# Designing a minibinder for SdhE

The target is the FAD assembly factor SdhE from Alphaproteobacteria.

Target sequence: MTGTKRSSEGLDAHRRKLLFRSWHRGMREMDLILGTFADAEIGTLTADEIDQYERLLDIVDTEFLPLVTGERPVPAEIDCAVLQKILASRRTMTF

Starting minibinder: GPNWDVKEARKAIRELSDKVAEYYEKNGPDVEKIADFAEDELAKLVKKYGLNEDFENAMLVQLYDLADDIDEGIVSSPEDIRKRFEEIEKKVLQ

The two are predicted to dock like this:
């Protein structure tokens, strides 16, 4: 499911762009993880957290998925508040 | 009202409509490429018509909504794109 009108309603352009990118990763599991997180959280992230999220979205899925699933340790250079929110969101998702 | 020139904004929106519809016709419904193309052309039109960041941001929201609707099959032809731009024009210039 791509970003719906409800989740996108009232978003500024930057957040709207990131919501779109969250759902259009090209890997089904990453679309689900990031899109679900963004649907729930994109509107409440701070400006600094939006910048953090934008940088995280530049990570290719084959590298990012193992970090989010816990299969690989998170490198210090990308460990930020938003990544911890994504990890927390992932742990609450049901299959 | 809006903090940009309405006459210039209308010209920009109508040029963008034609560019995006023509891009869709030539390249098909690849929404990531359509969104990238539309963003780039919008930035050029903002500069061309002396518009501002507030106008550009208002348009970007509409363009990502359009991209989602293309992805979902709600918008599925160049004519559908042009018709949606008529709606975008009303929303942005009201």
């Amino acid at each position: 499911m791509t970003g719906t009108k409800r989740s996108s309603e009232g978003l500024d352009a930057h957040r709207r762009k990131l919501l779109f990118r969250s759902w259009h990763r090209g890997m089904r599991e990453m679309d689900l993880i990031l899109g679900t997180f963004a649907d729930a959280e994109i509107g409440t992230l701070t400006a600094d957290e939006i910048d953090q999220y934008e940088r995280l979205l530049d990570i290719v899925d084959t590298e990012f998925l193992p970090l989010v699933t816990g299969e690989r340790p998170v490198p210090a250079e990308i460990d930020c508040a938003v990544l911890q929110k994504i990890l927390a969101s992932r742990r609450t998702m049901t299959f | 009202g809006p903090n940009w020139d309405v006459k210039e904004a209308r010209k920009a929106i109508r040029e963008l409509s034609d560019k995006v519809a023509e891009y869709y016709e030539k390249n098909g419904p690849d929404v990531e490429k359509i969104a990238d193309f539309a963003e780039d052309e919008l930035a050029k039109l903002v500069k061309k018509y002396g518009l501002n960041e507030d106008f550009e941001n208002a348009m970007l929201v509409q363009l990502y909504d359009l991209a989602d609707d293309i992805d979902e099959g709600i918008v599925s032809s160049p004519e559908d794109i042009r018709k949606r731009f008529e709606e975008i024009e009303k929303k942005v210039l009201q």

All structures here are computer models, and every effect on binding is predicted from them rather than measured.

## The middle of the binder's helix 3

Binder Tyr64 lies against target Arg16, Lys17 and Phe20, with a backbone hydrogen bond to Arg16. Binder Asp68 forms a salt bridge with that arginine, and loop residue Glu32 touches target His24. What do the mutations Glu32Thr, Tyr64Glu and Asp68Asn do?

Prediction: The mutant binds far worse than the start, and no reliable complex emerges. Losing both an aromatic surface and a charge partner for target Arg16 is a plausible cause.

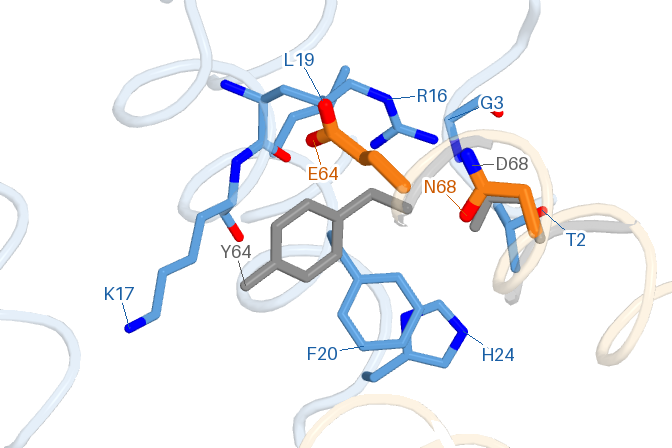
Tyr64Glu and Asp68Asn on the earlier pose near target Arg16, Lys17 and Phe20, with old side chains gray, new ones orange and target residues blue. These views use one predicted model apiece and draw its polar contacts as dashes; the discussion ignores those that don't recur across predictions.

Binder Glu39, on helix 2, pairs with target Lys17, and binder Asp65 with target Arg16. What happens with Glu39Arg, Tyr64Asp and Asp65Gln?

Prediction: Computed binding drops sharply, with no dependable pose. The tyrosine ring is gone, and an arginine at 39 would probably repel target Lys17.

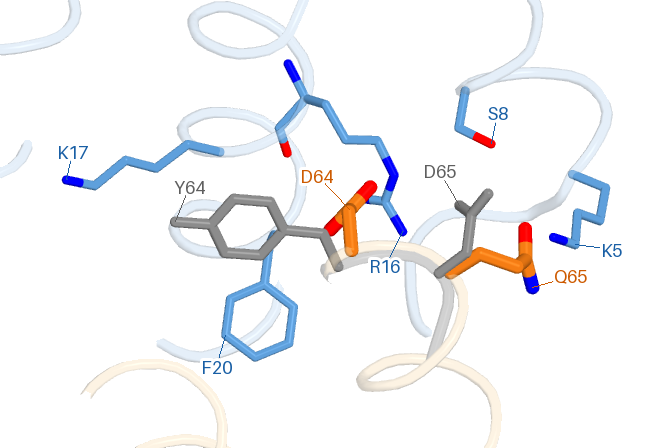
Tyr64Asp and Asp65Gln on the earlier pose near target Arg16, Lys17 and Phe20.

Binder Asn57 and Val61 both rest on target Ala13. How does the design fare with Asn57Asp, Val61Thr and Asp65Ala, which leave Tyr64 alone?

Prediction: The set is highly damaging, and the model cannot place the binder with confidence. Tyr64 is evidently not enough: the Asp65 salt bridge, the packing on target Ala13, or both seem to matter.

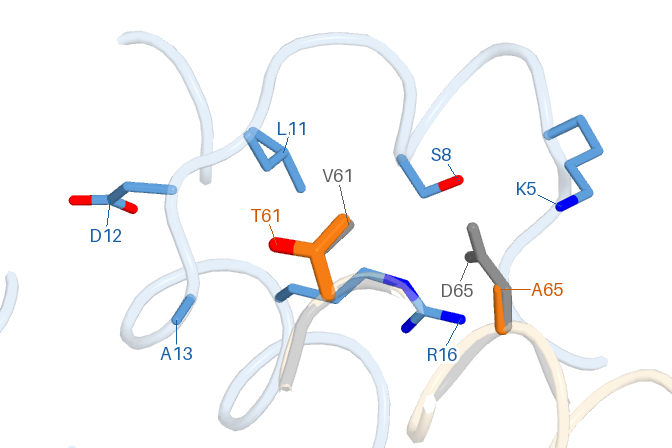
Val61Thr and Asp65Ala on the earlier pose near target Ala13 and Arg16.

## Around target Phe20 and His24

In the binder's loop, Val31 touches target Phe20 and Glu32 touches target His24. What if Val31Ile and Glu32Lys are combined with Val61Ala, opposite target Ala13?

Prediction: This mutant binds worse. Binder Ile31 reaches both target rings, Lys32 still meets target His24, and binder Asp68 gains a hydrogen bond to that histidine. Ala61, however, loses target Ala13 and only grazes Arg16, which may outweigh the gains.

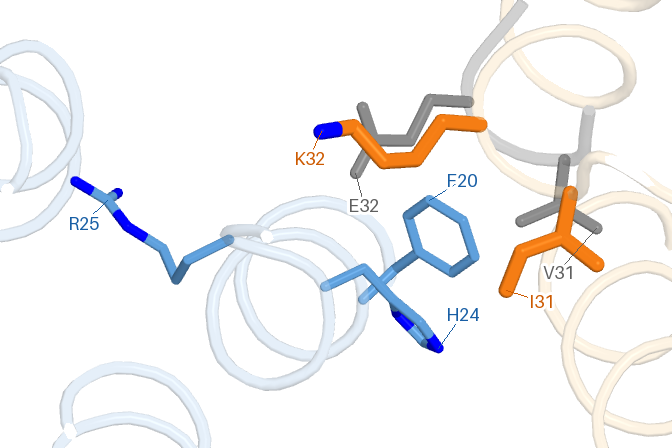
Glu32Lys and Val31Ile beside target Phe20, His24 and Arg25.

Binder Ala35 and Ala67 sit against target Phe20, while Glu39 and Asp65 pair with target Lys17 and Arg16. What is the effect of Ala35Asp, Glu39Gln, Asp65Asn and Ala67Ser?

Prediction: Binding goes down steeply, and the pose becomes uncertain. Amides cannot form salt bridges, and polar groups probably make poor neighbors for the target's phenyl ring.

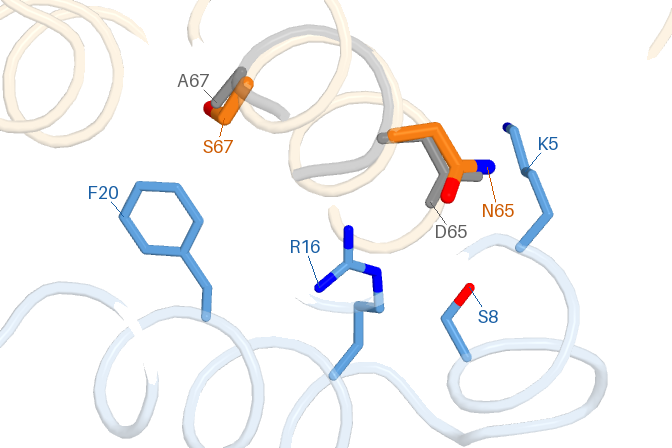
Asp65Asn and Ala67Ser on the earlier pose near target Arg16 and Phe20.

At the end of helix 3, binder Asp71 hydrogen-bonds to target His24 and Glu72 to target Thr2. Binder Val31 touches target Phe20, and Val75 has no lasting contact. What follows from Val31Ile, Asp71Ile, Glu72Arg and Val75Ile?

Prediction: The mutant binds better, and all four mutations are carried forward in the best design so far. Ile71 packs against target Phe20 and His24, Arg72 brushes target Trp23, and Ile31 and Ile75 make no stable contact. Binder Asp68 now touches target Phe20 and hydrogen-bonds to His24, binder Asp65 reaches target Arg6, and binder Glu32 leaves His24. Covering the target's rings with a nonpolar side chain may help, though no mutation is tested alone.

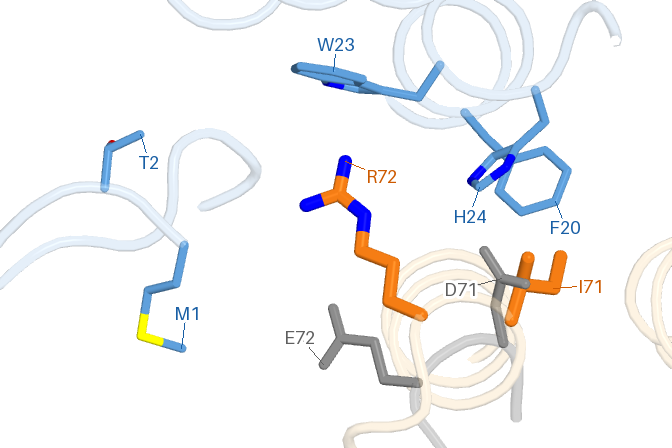
Asp71Ile and Glu72Arg beside target Thr2, Phe20, Trp23 and His24.

Binder Asp65 now engages target Arg6, Ser8 and Arg16. Binder Ala35 and Tyr64 still meet target Phe20, and Arg72 skims target Trp23. How do Ala35Arg, Tyr64His, Asp65Asn and Arg72His compare?

Prediction: They are very damaging relative to the best design so far, leaving no trustworthy pose. Histidine offers a smaller, more polar ring than tyrosine, and position 65 again loses its charge; either could contribute.

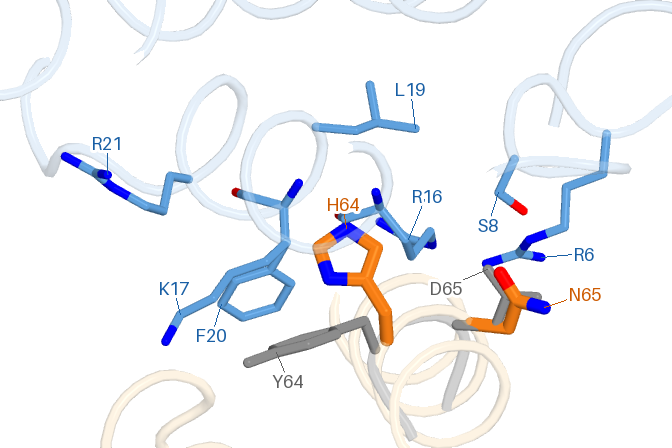
Tyr64His and Asp65Asn on the earlier pose near target Arg6, Arg16 and Phe20.

## The side facing target Ala13

Binder Glu32 no longer holds a contact, Asn57 touches target Ala13, and Tyr64 spans target Arg16, Lys17 and Phe20. What do the larger side chains of Glu32Tyr, Asn57Ile and Tyr64Trp bring?

Prediction: Computed binding falls a long way, and the complex is poorly defined. Tryptophan is aromatic but may fit badly in the space tyrosine fills.

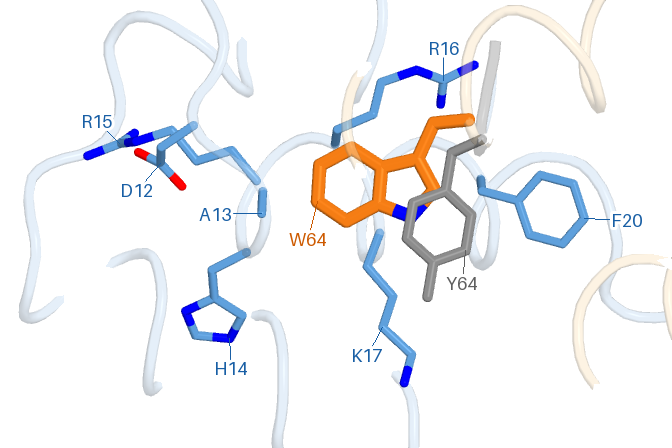
Tyr64Trp on the earlier pose near target Arg16, Lys17 and Phe20.

Binder Val61 contacts target Asp12, Ala13 and Arg16, between binder Asn57 on target Ala13 and Tyr64 and Ala67 on target Phe20. What about Asn57Met, Val61Asn, Tyr64Asp and Ala67Val?

Prediction: The mutant binds much worse, with no convincing pose. Polar side chains at 61 and 64 probably strip away packing along the target helix.

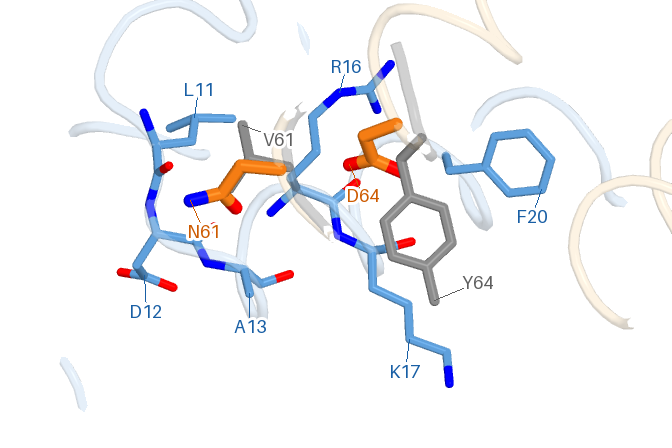
Tyr64Asp and Val61Asn on the earlier pose near target Ala13, Arg16 and Phe20.

Binder Leu60 joins Asn57 on target Ala13, Asp65 bridges target Arg6 and Arg16, and Arg72 lies at the rim. What is the result of Asn57Tyr, Leu60Lys, Asp65Ala and Arg72Gln?

Prediction: The combination is strongly damaging, and the binder finds no clear placement. Removing an acid and adding a lysine likely suits this positively charged surface poorly.

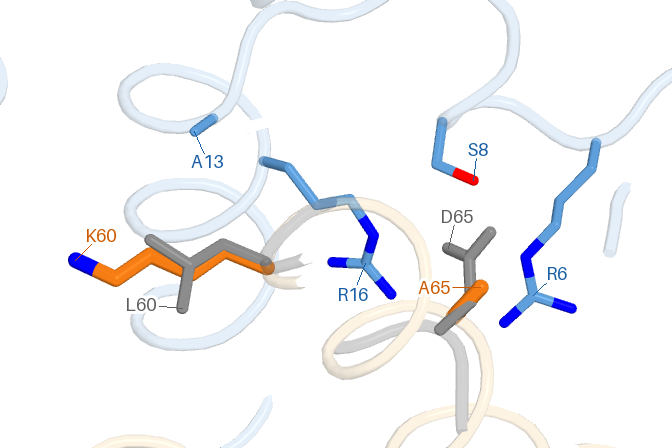
Asp65Ala and Leu60Lys on the earlier pose near target Arg6, Ala13 and Arg16.

## The end of helix 3

Binder Ile71 covers target Phe20 and His24, Arg72 grazes target Trp23, and Glu25, on helix 1, has no regular target partner. What happens with Glu25Lys, Ile71Asp and Arg72Glu?

Prediction: Binding goes down markedly, and the binder shifts. Asp71 hydrogen-bonds to target His24, Glu72 just reaches target Gly3, and Lys25 stays out of contact. Binder Ile31 meets both target rings, but binder Asp65 and Asp69 lose their salt bridges to target Arg6. The hydrogen bond seems a poor substitute for isoleucine's packing.

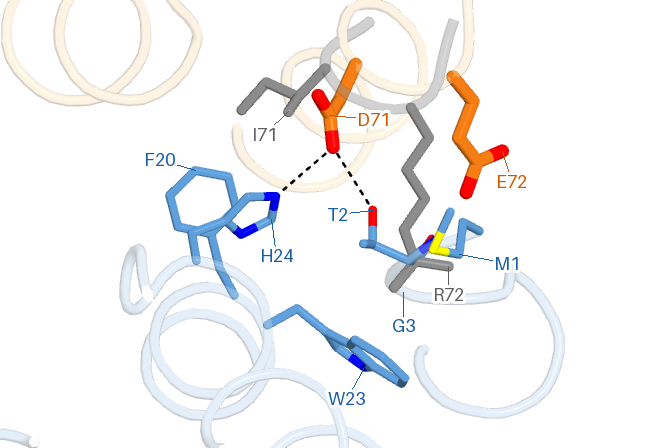
Ile71Asp and Arg72Glu beside target Gly3, Phe20, Trp23 and His24.

Binder Lys48, on helix 2, also lacks a target partner. What if Lys48Gln accompanies the same Ile71Asp and Arg72Glu?

Prediction: Again the mutant binds far worse. Gln48 makes no stable contact, and Asp71 and Glu72 only brush target His24 and Thr2, respectively. Binder Ile31 and Glu32 gain contacts at the target's rings, while binder Asp68 loses packing on target Phe20 and Asp65 on target Arg6. These two mutants implicate the pair at 71 and 72, with the contacts suggesting a larger role for Ile71.

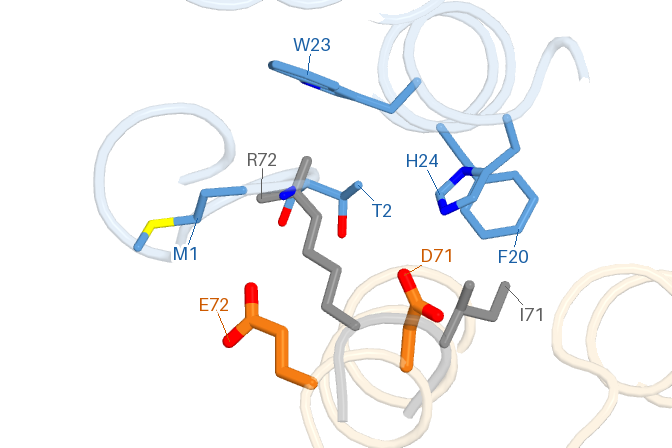
Ile71Asp and Arg72Glu beside target Thr2, Phe20, Trp23 and His24.

## Along helices 2 and 3

Binder Ala35, Tyr64 and Ala67 surround target Phe20, while Glu32 is free. How do Glu32Asp, Ala35Met, Tyr64Asn and Ala67Val fare?

Prediction: They prove highly damaging in the model, which yields no reliable pose. Enlarging the alanines apparently cannot replace the tyrosine ring, and may crowd the site.

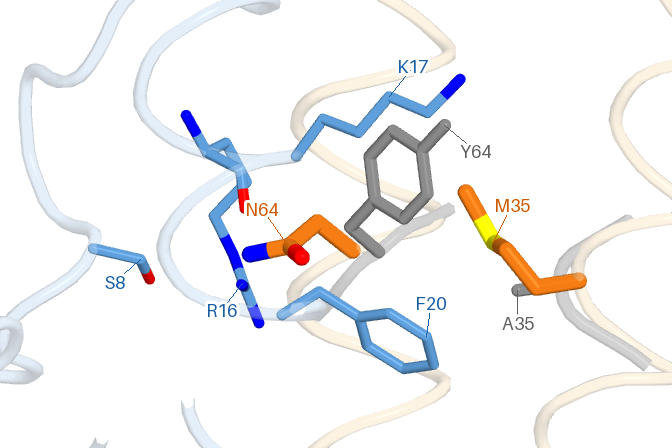
Tyr64Asn and Ala35Met on the earlier pose near target Arg16, Lys17 and Phe20.

Binder Asp69 pairs with target Arg6, Asn57 and Leu60 rest on target Ala13, and Tyr64 lies across the target helix. What do Asn57Tyr, Leu60Gln, Tyr64Gln and Asp69Glu do?

Prediction: Computed binding is far lower, with the pose unresolved. Glu69 keeps its charge, so the packing changes at 57, 60 and 64 are likelier causes.

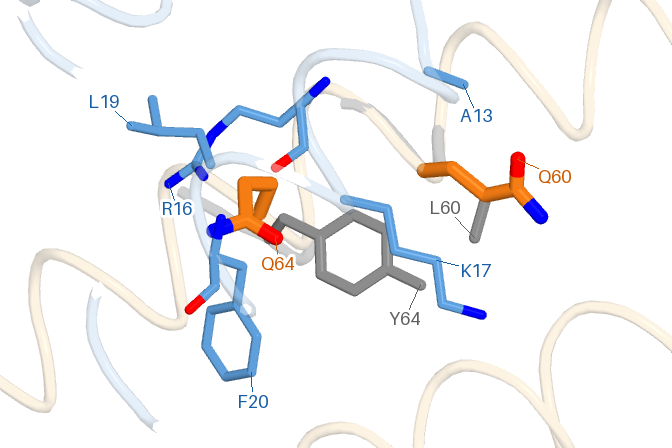
Tyr64Gln and Leu60Gln on the earlier pose near target Ala13, Arg16 and Phe20.

Binder Gly1 is outside the interface, Val61 touches target Asp12, Ala13 and Arg16, and Ile71 and Arg72 face the target's rings. What comes of Gly1Pro, Val61Asp, Ile71Asp and Arg72Asp?

Prediction: The mutant binds much worse and has no credible pose. Acids at 71 and 72 have already fared badly, and Asp61 may also repel target Asp12.

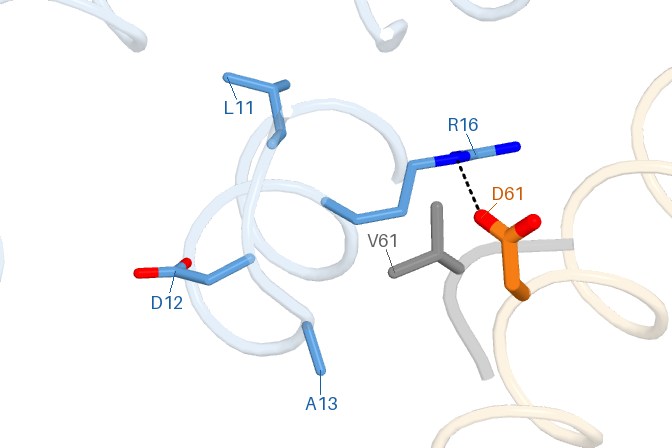
Val61Asp beside target Asp12, Ala13 and Arg16.

## The interface and its surroundings

Binder Val20, on helix 1, and Ala38, on helix 2, have no lasting target contact, while Asp69 forms a salt bridge with target Arg6. What is the effect of Val20Phe, Ala38Phe and Asp69Leu?

Prediction: The set is advantageous and is kept in the best design so far. None of the new side chains holds a target contact. Binder Asp65 also loses target Arg6, and binder Ala35 leaves target Phe20. The contacts do not explain the gain; better packing within the binder is one possibility.

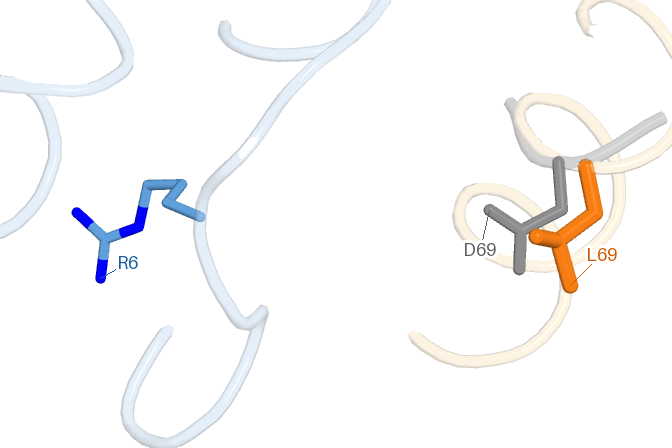
Asp69Leu beside target Arg6.

Binder Ile34 now grazes target Phe20, Arg72 skims target Met1 through Thr4, and Tyr64 keeps its contacts. What happens with Ile34Tyr, Tyr64Ala and Arg72Lys?

Prediction: Binding falls greatly against the updated design, and no firm pose is found. Alanine probably leaves a gap over target Arg16, Lys17 and Phe20 that Tyr34 cannot fill.

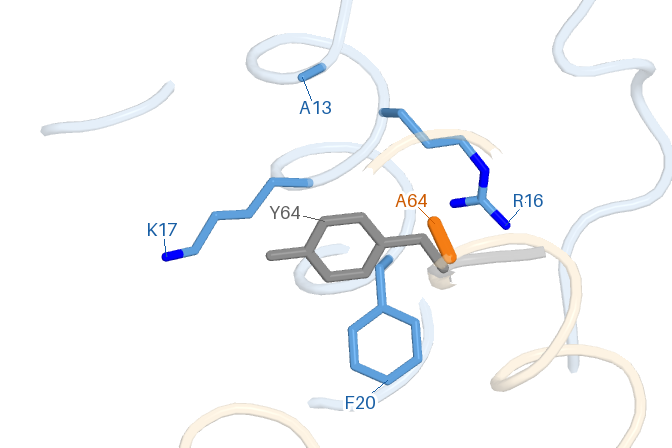
Tyr64Ala on the earlier pose near target Arg16, Lys17 and Phe20.

Binder Trp4 and Ala21 have no regular contact with the target, while Val61 packs against target Ala13 and Arg16. What about Trp4Phe, Ala21Val and Val61Pro?

Prediction: The mutations are severely damaging, leaving the complex uncertain. Proline lacks the backbone NH that a helix needs, so it may distort helix 3.

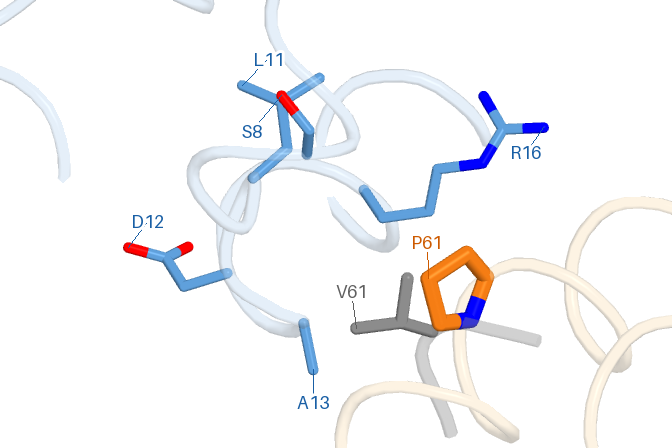
Val61Pro beside target Asp12, Ala13 and Arg16.

Binder Ile31 touches target His24, Glu39 pairs with target Lys17, and Asp65 engages target Ser8 and Arg16, next to binder Tyr64. How do Ile31Tyr, Glu39Asp, Tyr64Phe and Asp65Glu compare?

Prediction: This mutant binds far worse, without a dependable pose. The charges and the ring survive, so the reach of the acids, the tyrosine hydroxyl or the bulk at 31 may matter.

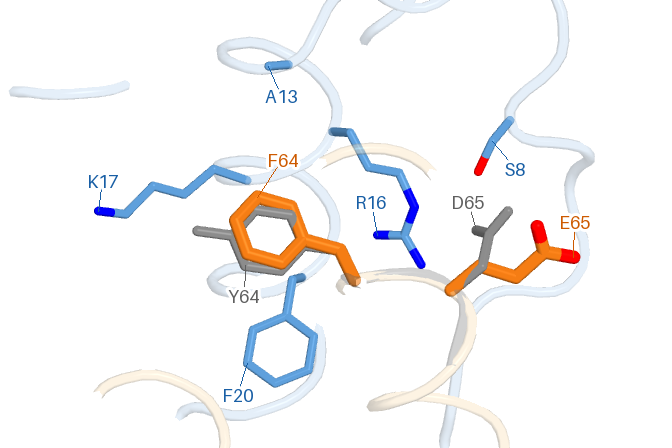
Tyr64Phe and Asp65Glu on the earlier pose near target Ser8, Arg16, Lys17 and Phe20.

## What SdhE wants from a binder

The best design overall carries Val20Phe, Val31Ile, Ala38Phe, Asp69Leu, Asp71Ile, Glu72Arg and Val75Ile. Its modelled interface is confident, and it is predicted to bind far better than the start.

Final sequence: GPNWDVKEARKAIRELSDKFAEYYEKNGPDIEKIADFFEDELAKLVKKYGLNEDFENAMLVQLYDLADLIIRGIISSPEDIRKRFEEIEKKVLQ

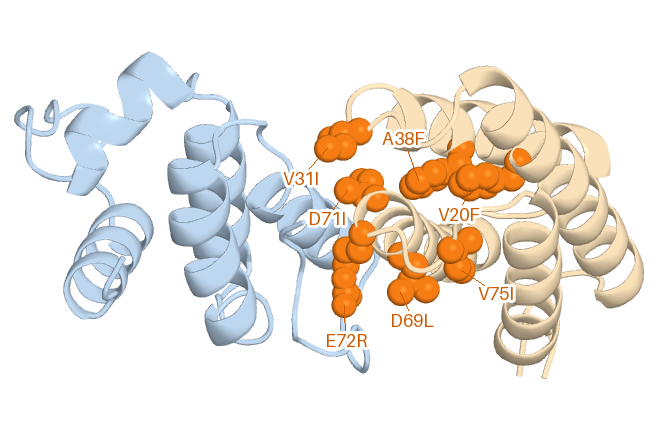
The final complex, with the target pale blue, the binder pale orange and side chains that differ from the start as orange spheres.

The predictions favor a binder helix centered on Tyr64, lying across target Arg16, Lys17 and Phe20. Every mutant that replaces this tyrosine loses its pose, as does every one that replaces Asp65, though always alongside other mutations. Acids suit the target's basic residues: binder Asp65 and Asp68 for Arg16, and Glu39 for Lys17. Salt bridges to target Arg6 appear dispensable.

On either side, the predictions favor close, mostly nonpolar packing. Binder Asn57, Leu60 and Val61 cover target Ala13. Binder Ala67 and Ile71 meet target Phe20, and Ile31 and Ile71 flank target His24, with Arg72 kept at the rim. They argue against acids at 71 and 72 together, polar residues or proline at 61, polar residues at 60, and removing the charges that face target Arg16 and Lys17.